Biochemist: What is the target, and where is the site?

Structural biologist: It is eL18, a protein of the large ribosomal subunit, from a Candidatus Bathyarchaeota archaeon. The site is a mostly helical surface with an adjoining loop. The structures are all predictions, and every statement about binding is inferred from them without any measurement.

Biochemist: The target sequence is: MKLGKSNPILIETIKILRNTAKSRKKRVWDAIANKLEKPGDIRIVNVSKLDKYLNDGDIAVVPGKVLGGGSISKRVTVAALAFSAKAKSKIESAGGRCISLRKLIEENPDGSYVKIIG

The starting binder is a nanobody, numbered sequentially along its chain: QVQLVESGGGLVQPGGSLRLSCAASGFTIKIFNMGWYRQAPGKQRELVARFGTGGYTYYADSVKGRFTISGDNAKNTVYLQMNSLKPEDTAVYYCNAFAIGGSPGGGYYDYWGQGTQVTVSS

Here is the predicted structure of the unmutated complex.
């Protein structure tokens, strides 16, 4: 899915990130918001890049969309704006989890051990 | 009107156990992400354990296998069972409640208790 800068979902996500960064005094959420605010097309990350840079048990944020290119065998939690059906299938089949950025913030408001990929 | 009150802290010998309680009023813990944090002198406050509305639980590596977080919705109280206590567990322990609300322009709830001292020494 391609999300433009005026997309309501993107705008609300950036707002939640900024508010949480302020409330919890954690700069990681601002860093993610900054990447989402940059002009241009939404970031795209394939599952092969996740497999390359992550270890089992890692929590990753993709400030964009995750696509199913390549393979992934590592068991990771991935939070993103969107996942293709193929990406979701591959991540979940490896034992991982696909969640929204809002869900990640609700579960982990401090942003502890979160890796930004993309 | 919102209040989190921690209790159950104290002085304990290494290897001992304590159970901390966090009694909440003014909101229902069932719909919040509840957590225990600790702060040792001269150190930053750190997350010890958390459980959330989605059934997700987290434990810091330093306490995994020794501490257990649990909740009692009927009593609106969250607990931290601390076993096999070590001198490095000495800290002020704080209860935290976090939720993202649904209202425009607001909707972030981040409540903290006053803390309870845990001291582990021989």
């Amino acid at each position: 899915m391609k999300l433009g800068k005026s997309n309501p979902i993107l705008i609300e996500t950036i707002k939640i990130l900024r508010n949480t960064a302020k409330s919890r005094k954690k700069r990681v959420w601002d860093a993610i918001a900054n990447k989402l605010e940059k002009p241009g097309d939404i970031r795209i990350v394939n599952v092969s890049k996740l497999d390359k840079y992550l270890n089992d048990g890692d929590i990753a944020v993709v400030p964009g969309k995750v696509l199913g290119g390549g393979s992934i065998s590592k068991r990771v939690t991935v939070a993103a704006l969107a996942f293709s059906a193929k990406a979701k299938s591959k991540i979940e089949s490896a034992g991982g989890r696909c969640i929204s950025l809002r869900k990640l913030i609700e579960e982990n408001p401090d942003g502890s051990y979160v890796k930004i990929i993309g | 009107q919102v209040q989190l009150v921690e209790s159950g802290g104290g002085l304990v010998q290494p290897g001992g156990s304590l159970r901390l309680s966090c009694a909440a009023s003014g909101f229902t813990i069932k719909i919040f992400n509840m957590g225990w944090y600790r702060q040792a002198p001269g150190k930053q406050r750190e997350l010890v354990a958390r459980f959330g509305t989605g059934g997700y639980t987290y434990y810091a590596d330093s306490v995994k296998g020794r501490f257990t977080i649990s909740g009692d919705n009927a009593k609106n109280t969250v607990y931290l069972q601390m076993n096999s206590l070590k001198p490095e567990d000495t800290a002020v322990y704080y209860c935290n409640a976090f939720a993202i609300g649904g209202s425009p322009g607001g909707g972030y709830y981040d409540y903290w208790g006053q803390g309870t001292q845990v001291t582990v020494s021989s």

Each mutant is built on the best design so far, the reference, and compared with it. What happens with F98Y and I100V in CDR3?

Structural biologist: The binder's Phe98 rests against target Arg24 and Pro109, and its Ile100 against target Ile16, Ile105 and Glu106. The mutant is a poorer predicted binder, with no reliable pose. An added hydroxyl or a shorter side chain may spoil this largely hydrophobic fit, so the starting design remains the reference.

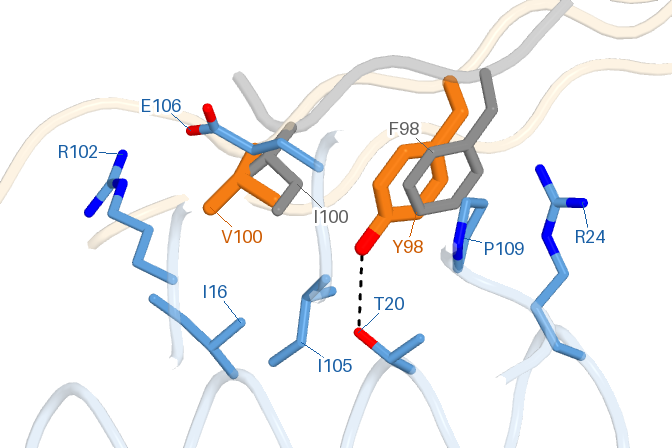
F98Y and I100V near target Ile16, Arg24, Ile105 and Pro109, with old side chains gray, new ones orange and target residues blue. Throughout, dashed lines are the polar contacts of just the one model drawn; the text goes by what most predictions agree on, which may be fewer bonds.

Biochemist: What about G102P and Y108I, also in CDR3?

Structural biologist: The binder's Gly102 has no consistent contact, while Tyr108 lies against target Asn19. This is a much better predicted binder and becomes the reference. Pro102 grazes target Glu12, and Ile108 keeps the Asn19 contact. The binder's Phe98 trades target Arg24 for Thr20, and its Gly101 backbone gains a hydrogen bond to target Arg102. Proline may stiffen the loop in a useful shape, but I cannot separate the two changes.

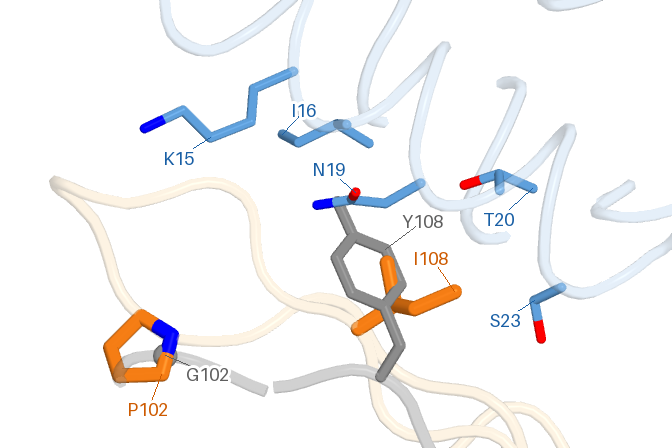
Y108I and G102P with target Lys15, Ile16, Asn19, Thr20 and Ser23.

Biochemist: How do P104V and D110S fare in that loop?

Structural biologist: The binder's Pro104 only brushes target Glu12, whereas its Asp110 hydrogen-bonds to target Ser23 and forms a salt bridge with Arg24. The result is a far poorer predicted binder that cannot be placed with confidence. Serine lacks the charge to pair with arginine, and losing proline could also loosen the loop.

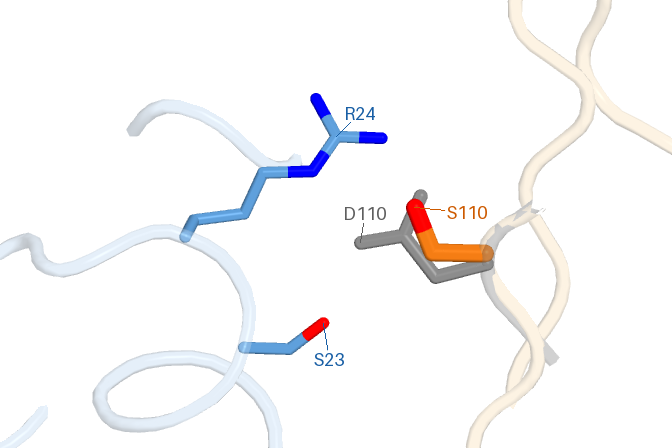
D110S on the reference pose, beside target Ser23 and Arg24.

Biochemist: Suppose Y56Q in CDR2 comes with P104R.

Structural biologist: The binder's Tyr56 leans on target Glu107, and Pro104 has its light touch on target Glu12. Together the changes give a much poorer predicted binder, without a dependable pose. Glutamine gives up the broad aromatic face, and any attraction between the new arginine and Glu12 apparently fails to compensate.

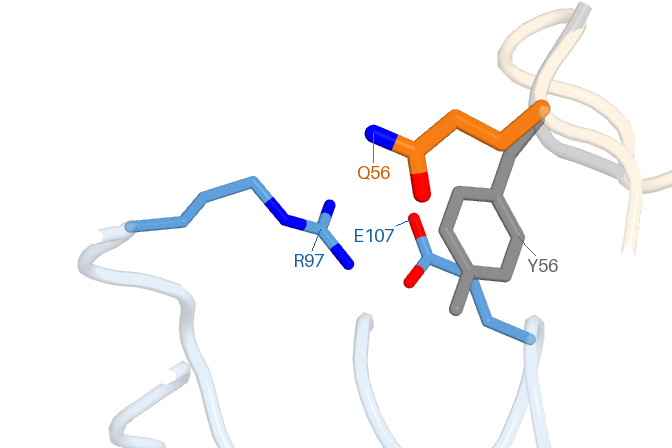
Y56Q on the reference pose, near target Arg97 and Glu107.

Biochemist: And P102D with D110W?

Structural biologist: The binder's Pro102 skims target Glu12, and its Asp110 holds target Ser23 and Arg24. This mutant is a far poorer predicted binder, and its placement is uncertain. Tryptophan puts neutral bulk where a salt bridge was, while the new aspartate might repel Glu12. Either could be enough.

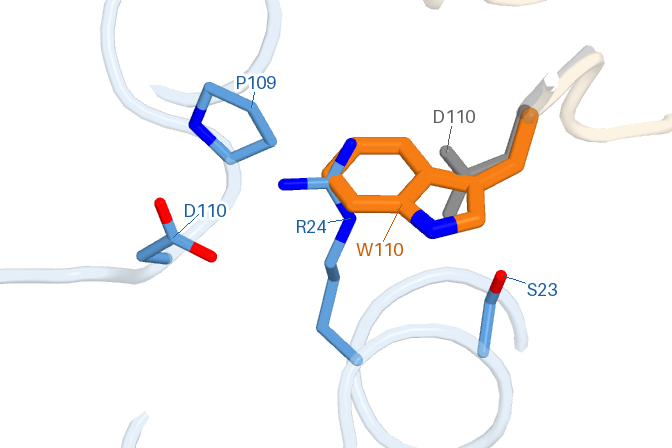
D110W on the reference pose, among target Ser23, Arg24, Pro109 and Asp110.

Biochemist: What comes of N33K in CDR1 together with Y56V?

Structural biologist: The binder's Asn33 hydrogen-bonds to the backbone of target Glu106, with Tyr56 against neighbouring Glu107. We get a much poorer predicted binder and no trustworthy complex. Lysine may look suited to an acidic patch, but it is probably too long to reproduce that backbone bond, and valine offers less surface than tyrosine.

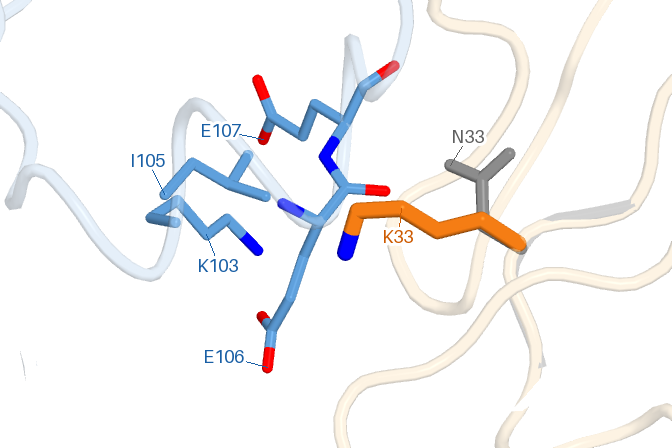
N33K on the reference pose, near target Lys103, Ile105, Glu106 and Glu107.

Biochemist: How about Y56N with N96Q?

Structural biologist: Besides the Tyr56 contact with target Glu107, this involves a hydrogen bond from the binder's Asn96, at the base of CDR3, to target Arg24. It too is a far poorer predicted binder, with no settled pose. Glutamine's extra carbon may misplace the amide. The ring at binder position 56 may also matter, though it is never removed alone.

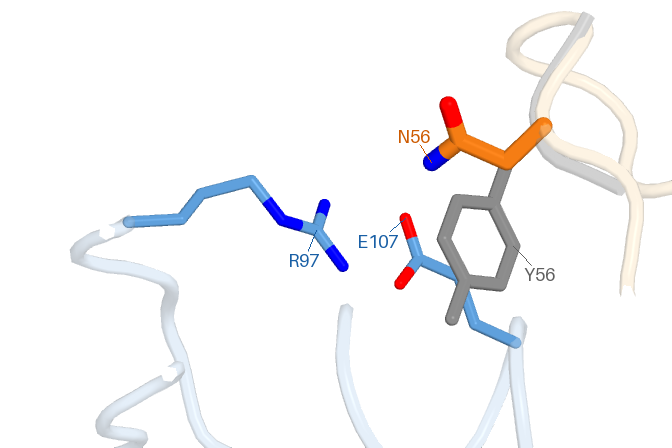
Y56N on the reference pose, near target Arg97 and Glu107.

Biochemist: What do G52R in CDR2 and G101A in CDR3 do?

Structural biologist: The binder's Gly52 has no regular partner, and Gly101 bonds through its backbone to target Arg102. The mutant is a better predicted binder, so both changes join the reference. Arg52 forms a salt bridge with target Glu106, and Ala101 preserves the backbone bond. The added charge pair is a plausible reason, although alanine could help by restraining the loop.

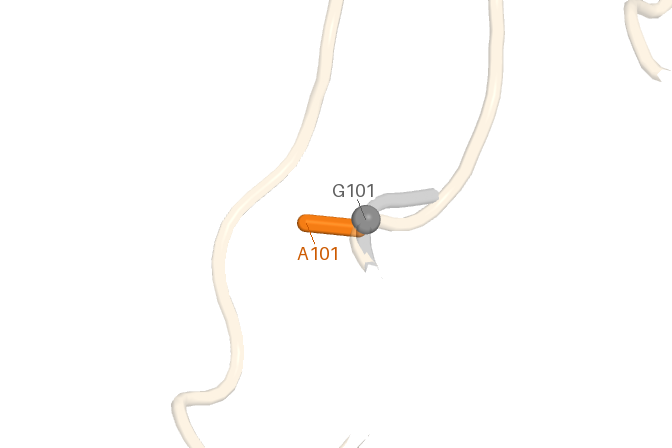
G101A, with no target residue close enough to be drawn.

Biochemist: What if S103T accompanies D110S in CDR3?

Structural biologist: The binder's Ser103 hydrogen-bonds to target Glu12, and its Asp110 still engages target Ser23 and Arg24. That makes a much poorer predicted binder, with no convincing pose. Threonine keeps a hydroxyl, so I suspect the lost salt bridge, especially as D110S also appears in an earlier poorer mutant. The extra methyl cannot be ruled out.

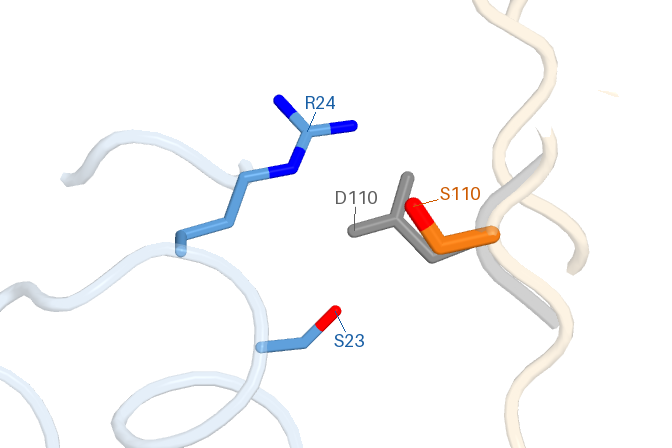
D110S on the reference pose, with target Ser23 and Arg24.

Biochemist: And G107D with I108Y, in the same loop?

Structural biologist: Both binder residues meet target Asn19, Gly107 faintly and Ile108 more fully. The pair yields a far poorer predicted binder whose position is unresolved. Tyrosine is accommodated here in the starting design, which casts suspicion on aspartate replacing a flexible glycine. However, the loop now carries other changes and may no longer suit tyrosine.

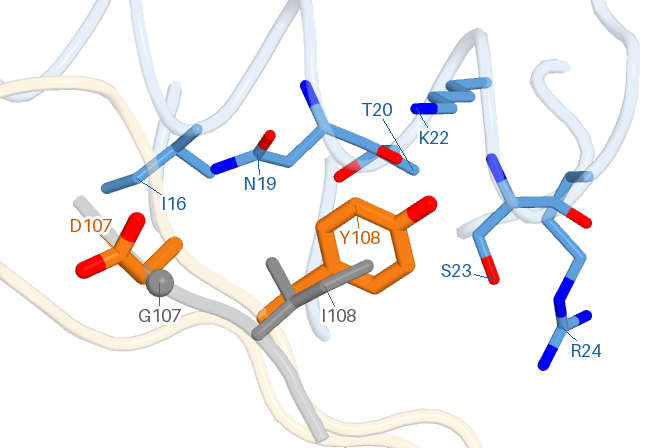
I108Y and G107D on the reference pose, near target Asn19, Thr20, Lys22 and Ser23.

Biochemist: Where do R50T in CDR2 and F98R lead?

Structural biologist: The binder's Arg50 touches target Pro109 and lies near the like charge of target Arg24. Its Phe98 nestles among target Thr20, Ile105, Glu106 and Pro109. This is a much poorer predicted binder, lacking a credible pose. Threonine should relieve repulsion, but Arg98 brings a positive charge into a largely nonpolar patch near Arg24, which seems the likelier problem.

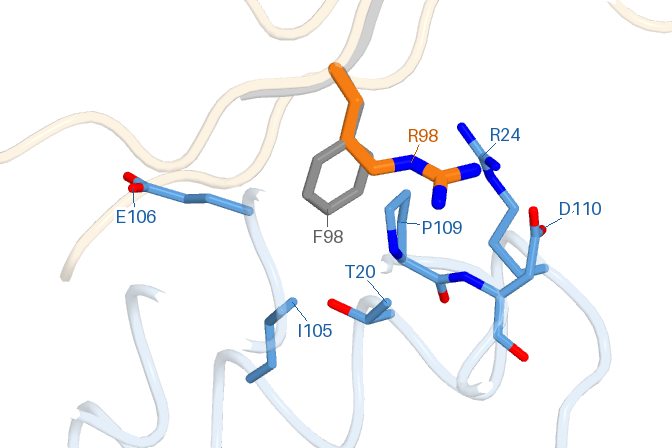
F98R on the reference pose, among target Thr20, Arg24, Ile105 and Pro109.

Biochemist: What about P102I with D110E?

Structural biologist: The binder's Pro102 lightly contacts target Glu12, and its Asp110 pairs with target Ser23 and Arg24. The mutant is a far poorer predicted binder, and it docks differently. Ile102 now lies against target Thr77, Arg97 and Glu107, while Glu110 forms a salt bridge with target Arg75. Keeping the charge does not preserve the pose, perhaps because acid length or the proline's constraint matters.

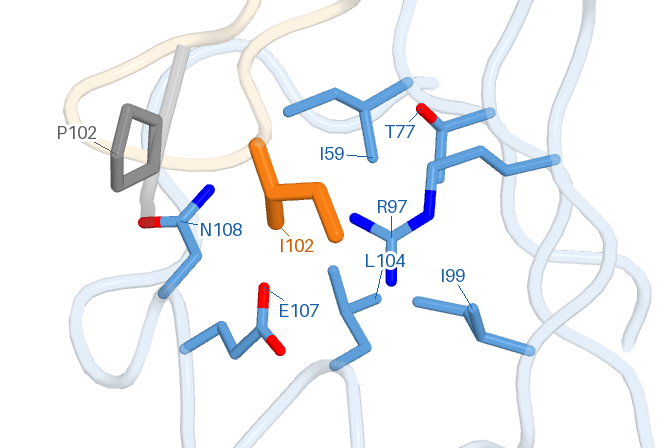
P102I, with the old binder laid onto the mutant's pose, near target Thr77, Arg97 and Glu107.

Biochemist: How does I100L do alongside S103R?

Structural biologist: The binder's Ile100 fits among target Ile16, Arg102, Ile105 and Glu106, and Ser103 bonds to target Glu12. Here we have a much poorer predicted binder with no clear pose. Leucine is equally hydrophobic but branches differently, and arginine may be too large to replace serine's short-range bond despite its complementary charge.

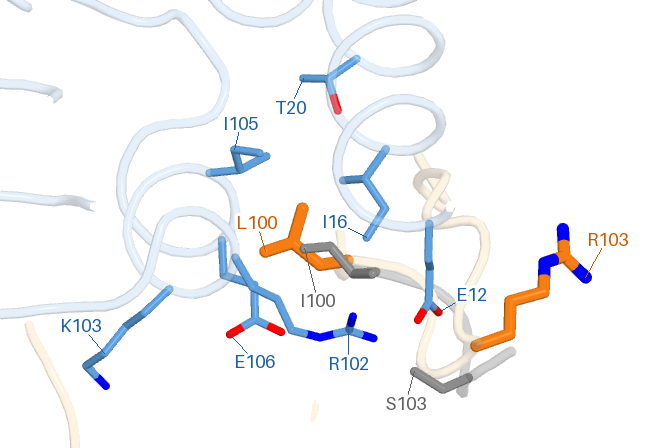
I100L and S103R on the reference pose, near target Glu12, Ile16, Arg102 and Ile105.

Biochemist: And R50S with G55K, both in CDR2?

Structural biologist: The binder's Arg50 still sits by target Pro109 and Arg24, and Gly55 makes no lasting contact. This mutant is a better predicted binder and takes over as the reference. Neither new residue steadily touches the target. The binder's Asn33 gains a hydrogen bond to the target Glu107 backbone, while its framework Tyr37 loses contact with target Asp110. Less repulsion from Arg24 may help, which would fit Arg98 being the problem in the R50T mutant. The contacts reveal no role for Lys55.

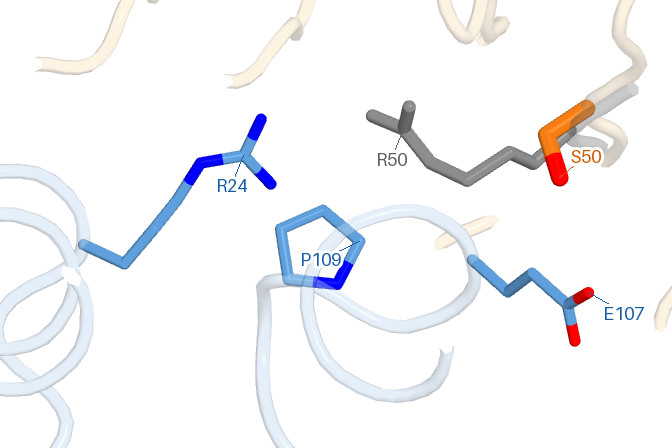
R50S with target Arg24, Glu107 and Pro109.

Biochemist: What happens with F98T and P104T?

Structural biologist: The binder's Phe98 covers target Thr20, Ile105, Glu106 and Pro109, while Pro104 just reaches target Glu12. The outcome is a far poorer predicted binder that cannot be reliably positioned. Threonine probably leaves the phenylalanine's space underfilled, though the loop also loses a proline.

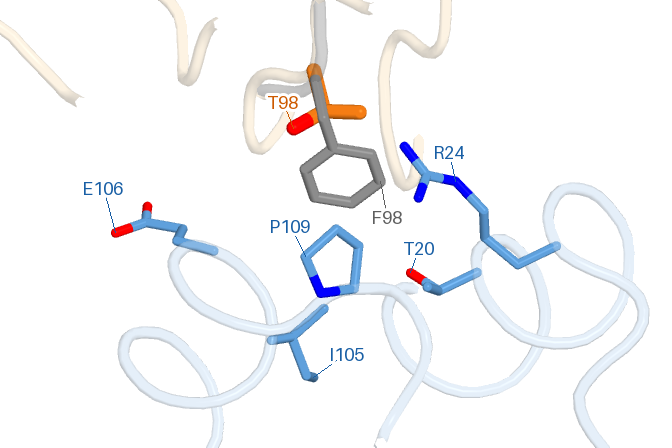
F98T on the reference pose, among target Thr20, Ile105, Glu106 and Pro109.

Biochemist: And N96Q with I100E?

Structural biologist: The binder's Asn96 bonds to target Arg24, and Ile100 sits against target Ile16, Arg102, Ile105 and Glu106. It is a much poorer predicted binder, again without an assured pose. Burying glutamate beside isoleucines and another acid is probably costly, and the longer amide may contribute.

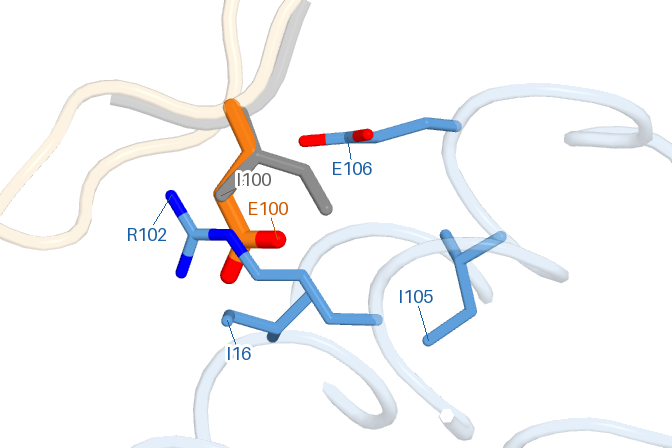
I100E on the reference pose, among target Ile16, Arg102, Ile105 and Glu106.

Biochemist: Which design comes out best overall?

Structural biologist: The one carrying R50S, G52R, G55K, G101A, G102P and Y108I. It is a far better predicted binder than the start, with a confidently modelled interface.

Its sequence is: QVQLVESGGGLVQPGGSLRLSCAASGFTIKIFNMGWYRQAPGKQRELVASFRTGKYTYYADSVKGRFTISGDNAKNTVYLQMNSLKPEDTAVYYCNAFAIAPSPGGGIYDYWGQGTQVTVSS

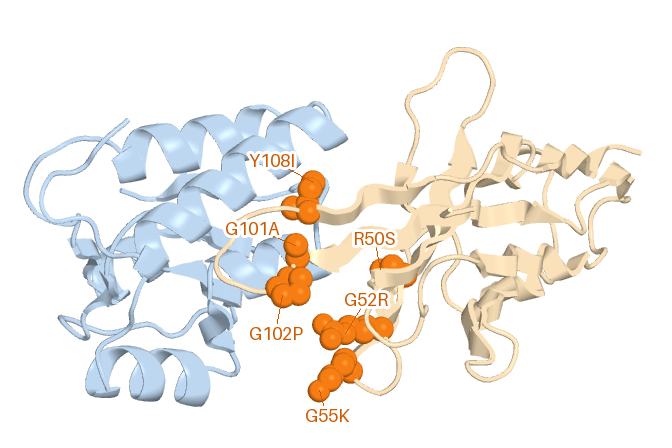
The whole final complex, with the target pale blue, the binder pale orange and side chains that differ from the start as orange spheres.

Biochemist: So what does this target want from a binder?

Structural biologist: Every change comes paired, so individual preferences are inferences. The predictions favor a hydrophobic core of binder Phe98 and Ile100 over target Ile16, Thr20, Ile105 and Pro109, with binder Ile108 against target Asn19 and Thr20. They favor short polar partners for target Arg24, namely the binder's Asp110 and Asn96, supported by framework Tyr37 and Trp112. At target Glu106 and Glu107, they favor a small amide at binder position 33 to bond with the backbone, and an aromatic ring at 56.

In CDR3, prolines at 102 and 104 and glycine at 107 may set the shape, while Ala101 bonds to target Arg102 and Ser103 to target Glu12. The gains all involve binder positions with little or no contact, or an unfavorable one. Arg52 is among them, although its salt bridge is not evident in the final model.

The predictions argue against charging or reshaping the core, removing or lengthening the binder's acid at 110, and placing positive charge near target Arg24, where the binder's framework Arg45 still sits.